How does a small protein hold on to a surface that mixes acidic side chains, aromatic rings and exposed backbone? Charges need partners, rings need cover, and any polar group that gives up water needs a hydrogen bond in return. Our target, the UPF0260 protein CML85_06595 from Hyphomicrobiales, poses all three problems. Nothing here is measured experimentally: structures and binding effects alike are computed predictions.

The target sequence: MIEKENFWKSKTLKQMTNDEWESLCDGCGKCCLHKLEDIDTGEISVSNVSCMYLDLKTCGCMDYKHRHKNVKDCIKLTPETIDKINWLPNTCSYKLVLNNDDLPDWHHLVSGDKNTIHERGMSVKNFSINEKDIRDVNEYILDWFNNNGSLF

The starting binder, 71 residues long: SRAKADRYIRKQLKEFFKKGKKSAEEVKEKAEKIVKELQEQGYEYTVEKVGEYVWIIRDKKGKVYKLNAQQ

Folding the sequences together gives this model.
């Protein structure tokens, strides 16, 4: 039997099944971090404060099925809207596929292991703090540093 | 003060990463040096390795500065 090319290389985001779409998420948890918008400039800052429903041990949503019911402003990512969300991390699988970039070697679809992202420090598992444990998100603006300046 | 420590950390890291790509060992050493300096001045900061190429500096309240080395 001839092996087919992997779906994230052969399909556009809009061509994916729901199962393919959901499997493409790398589980980084960065969408679950609180963001702050500068009222004057519109600039988006990211904090290391997570949604109360983010399980810090697994880096997964405690109630994914009802996430939009439980959290009013939980982001809804769809093939139709993904290109309009400018604050997505540069490592977001949906952004990578949209830009015709390869998935990184720590992505579970490449590595075969859902834990590799955490071991590489690419998820929020190791640096987030739950919103229930803080008083003021403004005290927790995430600062990150690397040679290209965009990788948080 | 905490604000003074914050400004020191940001200045040190901006300058460090501006000078080119940094290896895992270079990032580790820089993070440890920053935290040691802060601790000598009485500030409560830690350095933690959170990935093969990733370290964080964390203050006592849990604010983080994330350092990414070149893979």
């Amino acid at each position: 039997m001839i092996e087919k090319e992997n779906f994230w290389k052969s399909k556009t985001l809009k061509q994916m099944t729901n199962d393919e779409w959901e499997s493409l998420c790398d589980g980084c948890g960065k969408c679950c971090l609180h963001k702050l918008e500068d009222i004057d400039t519109g600039e988006i800052s990211v904090s290391n404060v997570s949604c109360m429903y983010l399980d810090l041990k697994t880096c997964g949503c405690m109630d994914y099925k009802h996430r939009h019911k439980n959290v009013k402003d939980c982001i809804k990512l769809t093939p139709e809207t993904i290109d309009k969300i400018n604050w997505l991390p540069n490592t977001c699988s949906y952004k990578l596929v949209l830009n015709n970039d390869d998935l990184p070697d720590w992505h579970h679809l490449v590595s075969g292991d859902k834990n590799t992202i955490h071991e590489r420090g690419m998820s929020v598992k190791n640096f987030s703090i739950n919103e229930k444990d803080i008083r003021d998100v403004n005290e927790y603006i995430l600062d990150w540093f690397n040679n290209n300046g965009s990788l948080f | 003060s905490r604000a003074k420590a914050d400004r020191y950390i940001r200045k040190q890291l901006k300058e460090f990463f501006k000078k080119g790509k940094k290896s895992a060992e270079e990032v580790k050493e820089k993070a440890e040096k920053i935290v040691k300096e802060l601790q000598e001045q009485g500030y409560e900061y830690t350095v933690e390795k959170v990935g093969e190429y990733v370290w964080i500096i964390r203050d006592k309240k849990g604010k983080v500065y994330k350092l990414n080395a070149q893979q």

Every replacement is in the binder. Contact partners numbered above 100 belong to the target, and other target residues are identified as they appear. In the starting model, the binder's third strand pairs with the target's backbone at Asp143 and Phe145, while its first helix covers the Phe145 ring. Each variant is built from, and compared with, the best design so far, which we call the template.

What happens with lysine in place of Leu13, leucine in place of Lys22, glutamate in place of Leu67 and aspartate in place of Gln70? Predicted affinity decreases sharply, and no reliable pose emerges. Leu13 in the first helix rests against Phe145, and Leu67 in the third strand grazes it. Putting charges on both sides of that ring is a plausible cause.

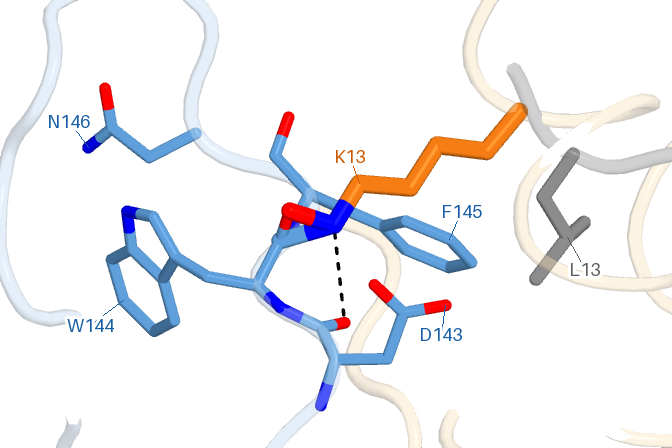
Lysine in place of Leu13 near Asp143 and Phe145, with the old side chain gray, the new one orange and target residues blue. Throughout, dashed lines are the polar contacts of just the one model drawn; some don't hold up in repeat predictions, and the text doesn't count them.

How about lysine in place of Arg2, with phenylalanine in place of both Arg58 and Lys66? This variant is a far poorer predicted binder, and its placement is uncertain. In the template, Arg2 forms a salt bridge with Glu139, and Arg58 in the second strand hydrogen-bonds to the Asn126 backbone. Phenylalanine cannot supply that bond, though the three effects cannot be separated.

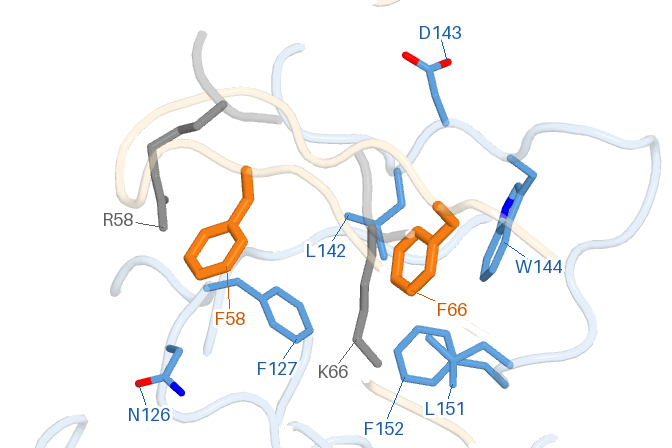
Phenylalanine in place of Lys66 and Arg58, shown with Asn126, Phe127 and Trp144.

Suppose we put lysine in place of Gly20, valine in place of Ile56, tyrosine in place of Lys66 and leucine in place of Gln70? Predicted affinity increases. Lys66, in the third strand, lies against Phe127 and Trp144 but close to the like charge of the target's Lys30. Tyrosine keeps the packing and strand pairing, removes that charge and adds a hydrogen bond to the Gly121 backbone. Leu70 also picks up Met122, which glutamine does not hold.

These gains seem to outweigh looser contacts from Lys20 to Asn147 and from Val56 to Phe127, although no single replacement can claim the credit. All four enter the template.

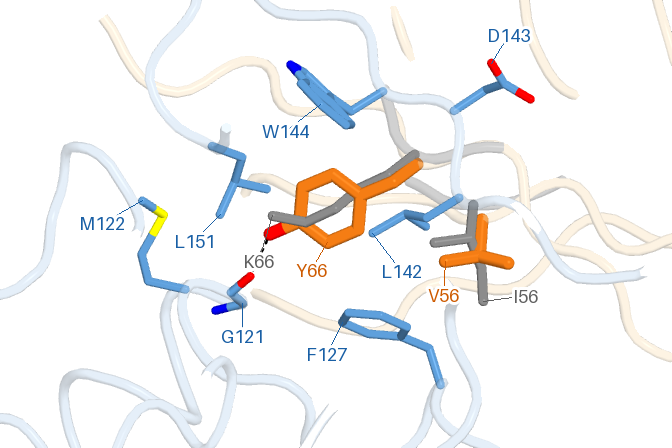
Tyrosine in place of Lys66 and valine in place of Ile56, shown with Gly121, Phe127 and Trp144.

What follows from arginine in place of Asp6, isoleucine in place of Val50 and arginine in place of Lys63? The variant outperforms the template in silico. Asp6 in the first helix faces another acid, Asp143, so arginine turns a likely repulsion into a salt bridge. In the first strand, the larger Ile50 settles against Gly121 and Asn126, which valine only brushes.

Arg63 in the third strand gives up lysine's links to Ile141 and Asp143, instead bonding to the Glu139 backbone and lying against Tyr140. Any of the three may contribute, and all are carried forward.

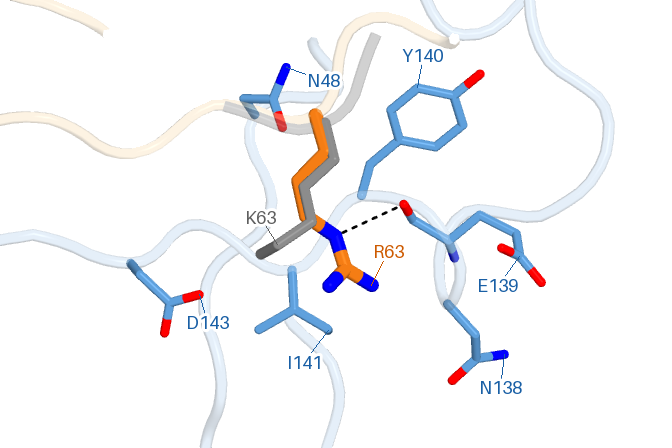
Arginine in place of Lys63, shown with Glu139, Tyr140, Ile141 and Asp143.

What of phenylalanine in place of Tyr66, valine in place of Leu67 and glutamate in place of Ala69? Predicted affinity is much lower. Phe66, lacking the hydroxyl, loses the Gly121 bond, and Val67 takes over its aromatic neighbors and backbone pairing, as though the strand has slipped by one residue. Glu69 gains contacts, including a salt bridge with the target's Lys30, but Arg6 loses Asp143. New contacts need not repay a displaced strand.

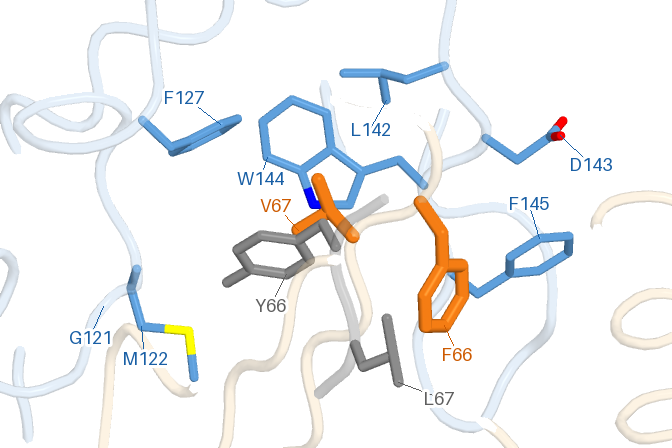
Phenylalanine in place of Tyr66 and valine in place of Leu67, shown with Gly121, Phe127 and Trp144.

Now take threonine in place of Lys21, histidine in place of Lys22 and tyrosine in place of Leu70: which way does it go? We expect a much weaker binder. All three are loop residues that meet Asn147 in the template, Lys21 by packing and the others through their backbones. Thr21 and His22 lose steady contact, and the Tyr70 backbone bonds to Asn148 instead. Releasing Asn147 probably loosens this end of the interface.

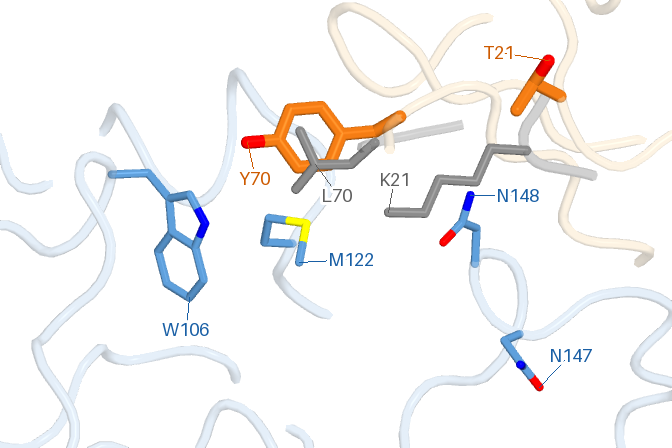
Tyrosine in place of Leu70 and threonine in place of Lys21, shown with Met122, Asn147 and Asn148.

What do we get from lysine in place of Arg6, arginine in place of Lys14, valine in place of Phe17 and asparagine in place of Lys22? The variant underperforms badly in silico. Lys6 keeps the charge but loses the Asp143 salt bridge, perhaps for want of arginine's reach. Val17, also in the first helix, touches Phe145 but no longer Asn146. Contacts at positions 14 and 22 hardly change, which points toward the other two replacements.

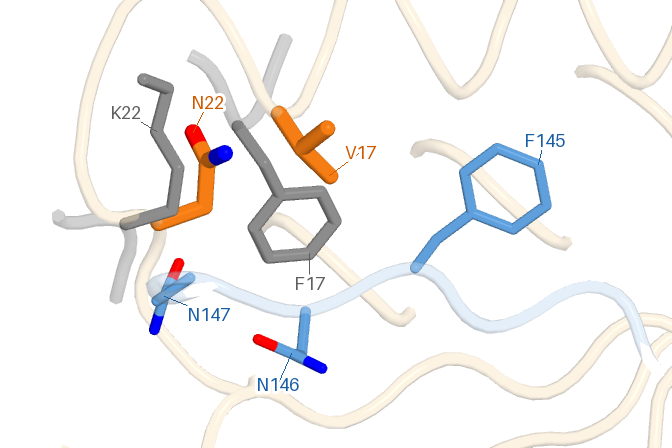
Valine in place of Phe17 and asparagine in place of Lys22, shown with Phe145, Asn146 and Asn147.

And histidine in place of Phe17, arginine in place of Glu52, phenylalanine in place of Arg63 and serine in place of Gln71? Predicted affinity falls steeply, leaving no trustworthy pose. Judging from the template, histidine offers Phe145 a more polar partner, Arg52 brings a like charge toward Arg120, and the Phe63 side chain cannot bond to the Glu139 backbone.

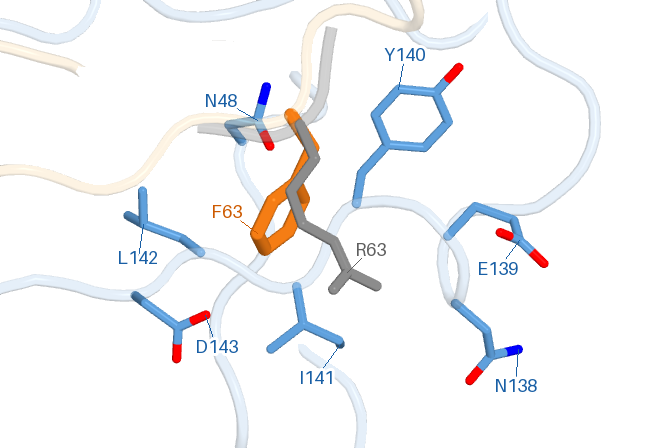
Phenylalanine in place of Arg63, overlaid on the template's pose near Glu139 and Tyr140.

Where does leucine in place of both Val54 and Arg63, with tyrosine in place of Leu70, take us? To a far poorer predicted binder, whose position is unresolved. Val54 in the second strand fits against Gly121, where leucine may be too bulky. Leu63, like phenylalanine, has no donor to replace arginine's hydrogen bond.

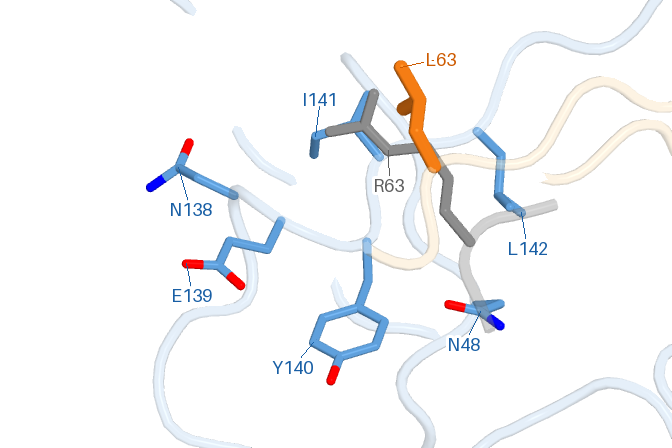
Leucine in place of Arg63, shown with Glu139, Tyr140 and Ile141.

Consider leucine in place of Arg10, glutamine in place of Phe17, leucine in place of Ile50 and isoleucine in place of Gly51: what would you expect? Predicted affinity is far lower, and the complex cannot be modelled with confidence. Leu10 cannot form the salt bridge that Arg10 makes from the first helix to Asp143, and Gln17 takes a ring away from Phe145. Isoleucine may also crowd the spot where Gly51 skims Glu119 through Gly121.

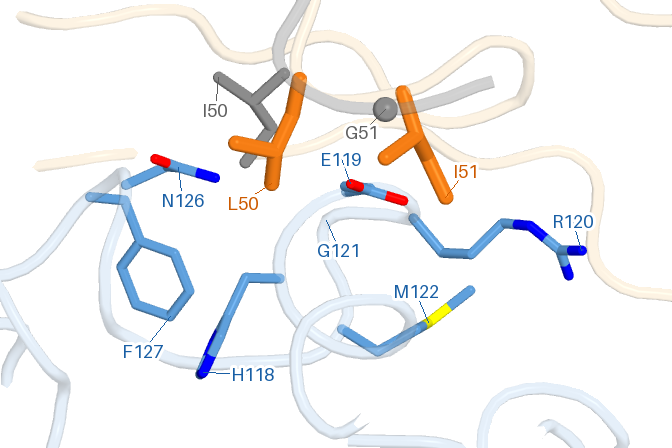
Leucine in place of Ile50 and isoleucine in place of Gly51, overlaid on the template's pose near Glu119, Gly121 and Asn126.

How does the binder respond to glutamate in place of Lys14, isoleucine in place of Lys21 and methionine in place of Tyr66? It underperforms the template by a wide margin in silico. Glu14 lies against Phe145, and Ile21 still meets Asn147. Met66 keeps the strand pairing and aromatic neighbors, even adding Phe152, but loses the Gly121 bond. That loss, or an acid beside Phe145, could matter, but the largely preserved contacts explain the size of the drop poorly.

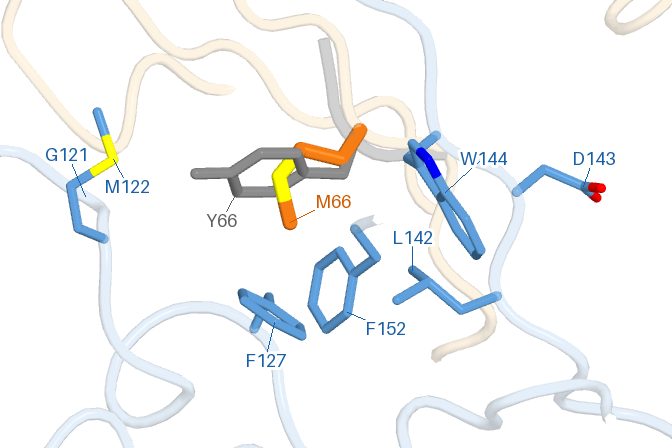
Methionine in place of Tyr66, shown with Gly121, Phe127, Trp144 and Phe152.

What about methionine in place of Ile50, isoleucine in place of Val64 and glutamate in place of Tyr65? The result is expected to be a much weaker binder. Met50 keeps Asn126 but loses Gly121. In the third strand, Ile64 retains valine's packing but not its backbone pairing with Asp143, while Glu65 leaves the aspartate that tyrosine rests on. Repulsion between the acids may be responsible, and Arg6, Arg63 and Tyr66 lose polar contacts too.

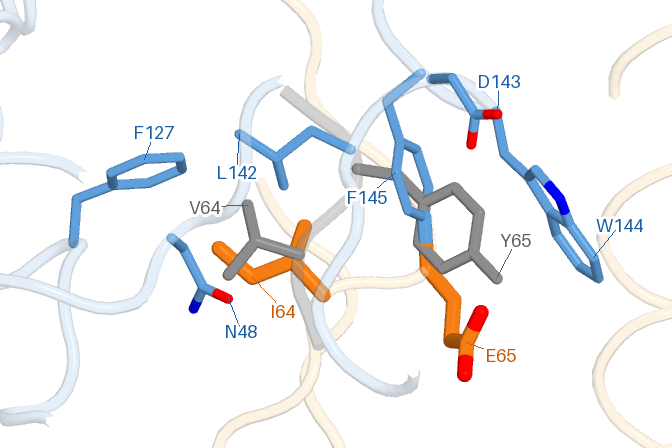
Isoleucine in place of Val64 and glutamate in place of Tyr65, shown with Phe127, Leu142 and Asp143.

What comes of tyrosine in place of Arg10, with phenylalanine in place of both Tyr66 and Ala69? Predicted affinity decreases greatly. Tyr10 trades the Asp143 salt bridge for contact with Phe145. Phe66 still touches Phe127 but loses Trp144, the Gly121 bond and the strand pairing, and Phe69 lets go of Asn147. Extra rings apparently make poor substitutes for these polar links.

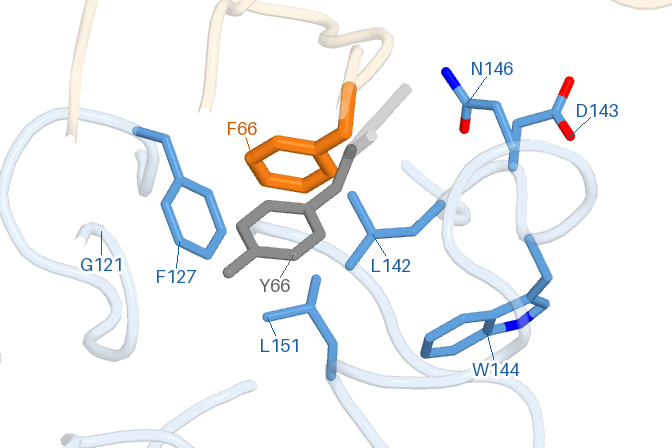
Phenylalanine in place of Tyr66, shown with Gly121, Phe127, Trp144 and Leu151.

Suppose instead we try glutamine in place of Arg2, leucine in place of Phe17, tyrosine in place of Gly62 and glutamine in place of Ala69? This is a much poorer predicted binder, with no dependable placement. Gln2 lacks the charge to pair with Glu139, and Leu17 offers Phe145 less surface. The Gly62 backbone bonds to the target's Asn48, an approach that tyrosine might obstruct.

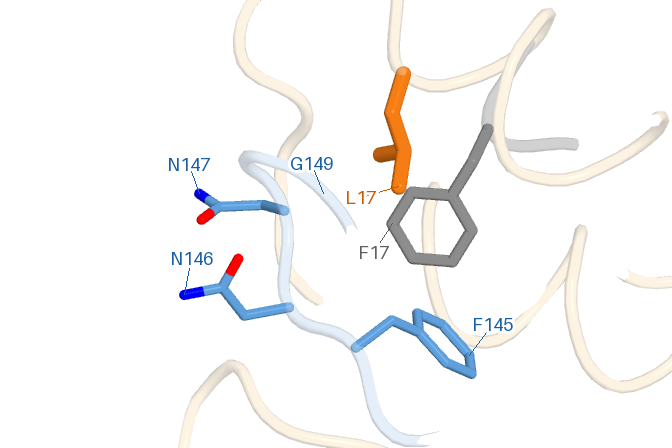
Leucine in place of Phe17, shown with Phe145, Asn146 and Asn147.

How do tyrosine in place of Glu52, glutamate in place of both Val56 and Arg58, and alanine in place of Val64 fare? Predicted affinity is far lower, and the binding geometry is uncertain. Val64 nestles among the target's Asn48, Phe127 and Leu142, so alanine probably leaves a gap. Glu56 brings charge near Phe127, and Glu58 cannot donate arginine's bond to the Asn126 backbone.

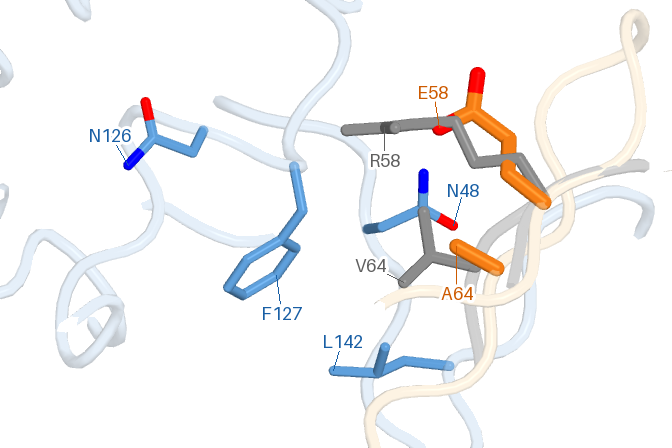
Alanine in place of Val64 and glutamate in place of Arg58, overlaid on the template's pose near Asn126, Phe127 and Leu142.

What is the effect of tyrosine in place of Leu13, arginine in place of both Lys22 and Gln71, and glutamate in place of Ala69? The variant underperforms heavily in silico and yields no convincing pose. Tyr13 may be too large for leucine's seat against Phe145. The other three positions bond to Asn147 or Asn148 through their backbones, so the contacts say little about those side chains.

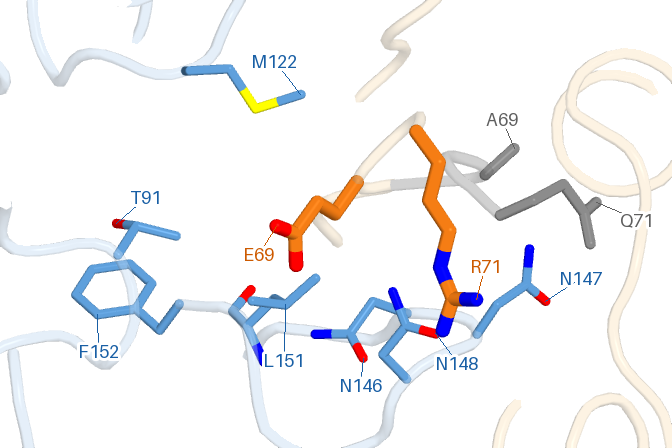
Glutamate in place of Ala69 and arginine in place of Gln71, overlaid on the template's pose near Asn147 and Asn148.

And isoleucine in place of Glu52, threonine in place of Tyr66 and glycine in place of Ala69? The expectation is a far weaker binder. In its loop, Ile52 gains packing against Arg120 and a backbone bond with Glu119. But the short Thr66 loses Gly121 and the pairing with Asp143 and Phe145, while Gly69 releases Asn147. Gains at the edge seem unable to offset losses along the central strand.

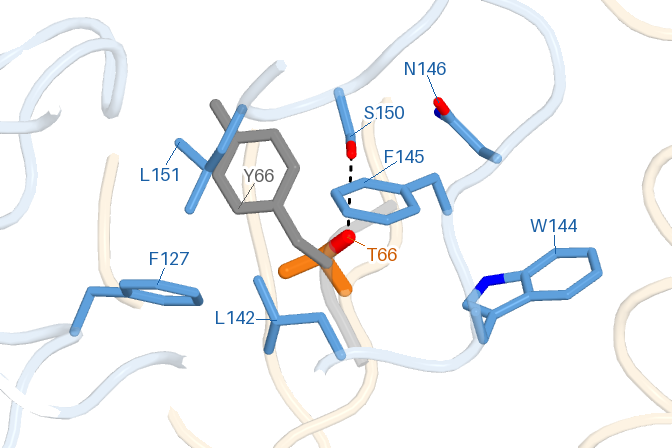
Threonine in place of Tyr66, shown with Phe127, Trp144 and Phe145.

The best design is therefore the template carrying Arg6, Lys20, Ile50, Val56, Arg63, Tyr66 and Leu70. Its predicted affinity is far higher than that of the starting binder, and its interface is modelled with confidence.

Its sequence: SRAKARRYIRKQLKEFFKKKKKSAEEVKEKAEKIVKELQEQGYEYTVEKIGEYVWVIRDKKGRVYYLNALQ

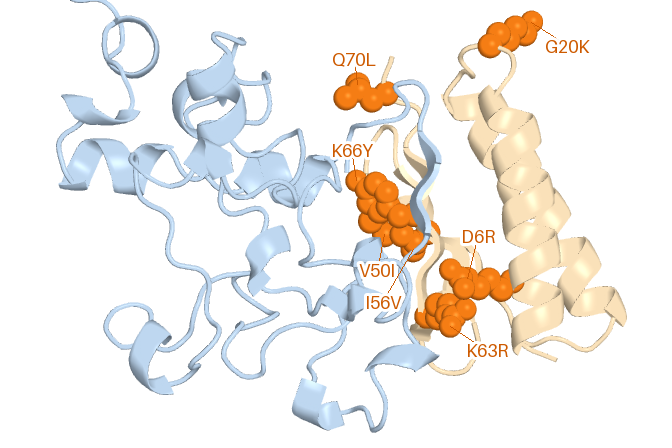
The final complex, with the target pale blue, the binder pale orange and side chains that differ from the start as orange spheres.

So what does this target want? Replacements always come in groups, so each preference is an inference. The predictions favor a binder strand paired with the Asp143 to Phe145 backbone through positions 64, 66 and 68. Valine suits position 64, beside Phe127 and Leu142. Tyrosine suits 66, where its ring meets Phe127 and Trp144 and it alone, of the residues tried, bonds to Gly121.

They also favor arginines at binder positions 2, 6 and 10 facing Glu139 and Asp143, and at 58 and 63 donating to the target's backbone. Leu13 and Phe17 cover Phe145, Ile50 and Val54 fit against Gly121, and the loops at 21 to 22 and 69 to 71 hold Asn147 and Asn148. The models argue against acids facing Asp143, polar substitutes over Phe145, added bulk at close backbone approaches, and anything that shifts the paired strand.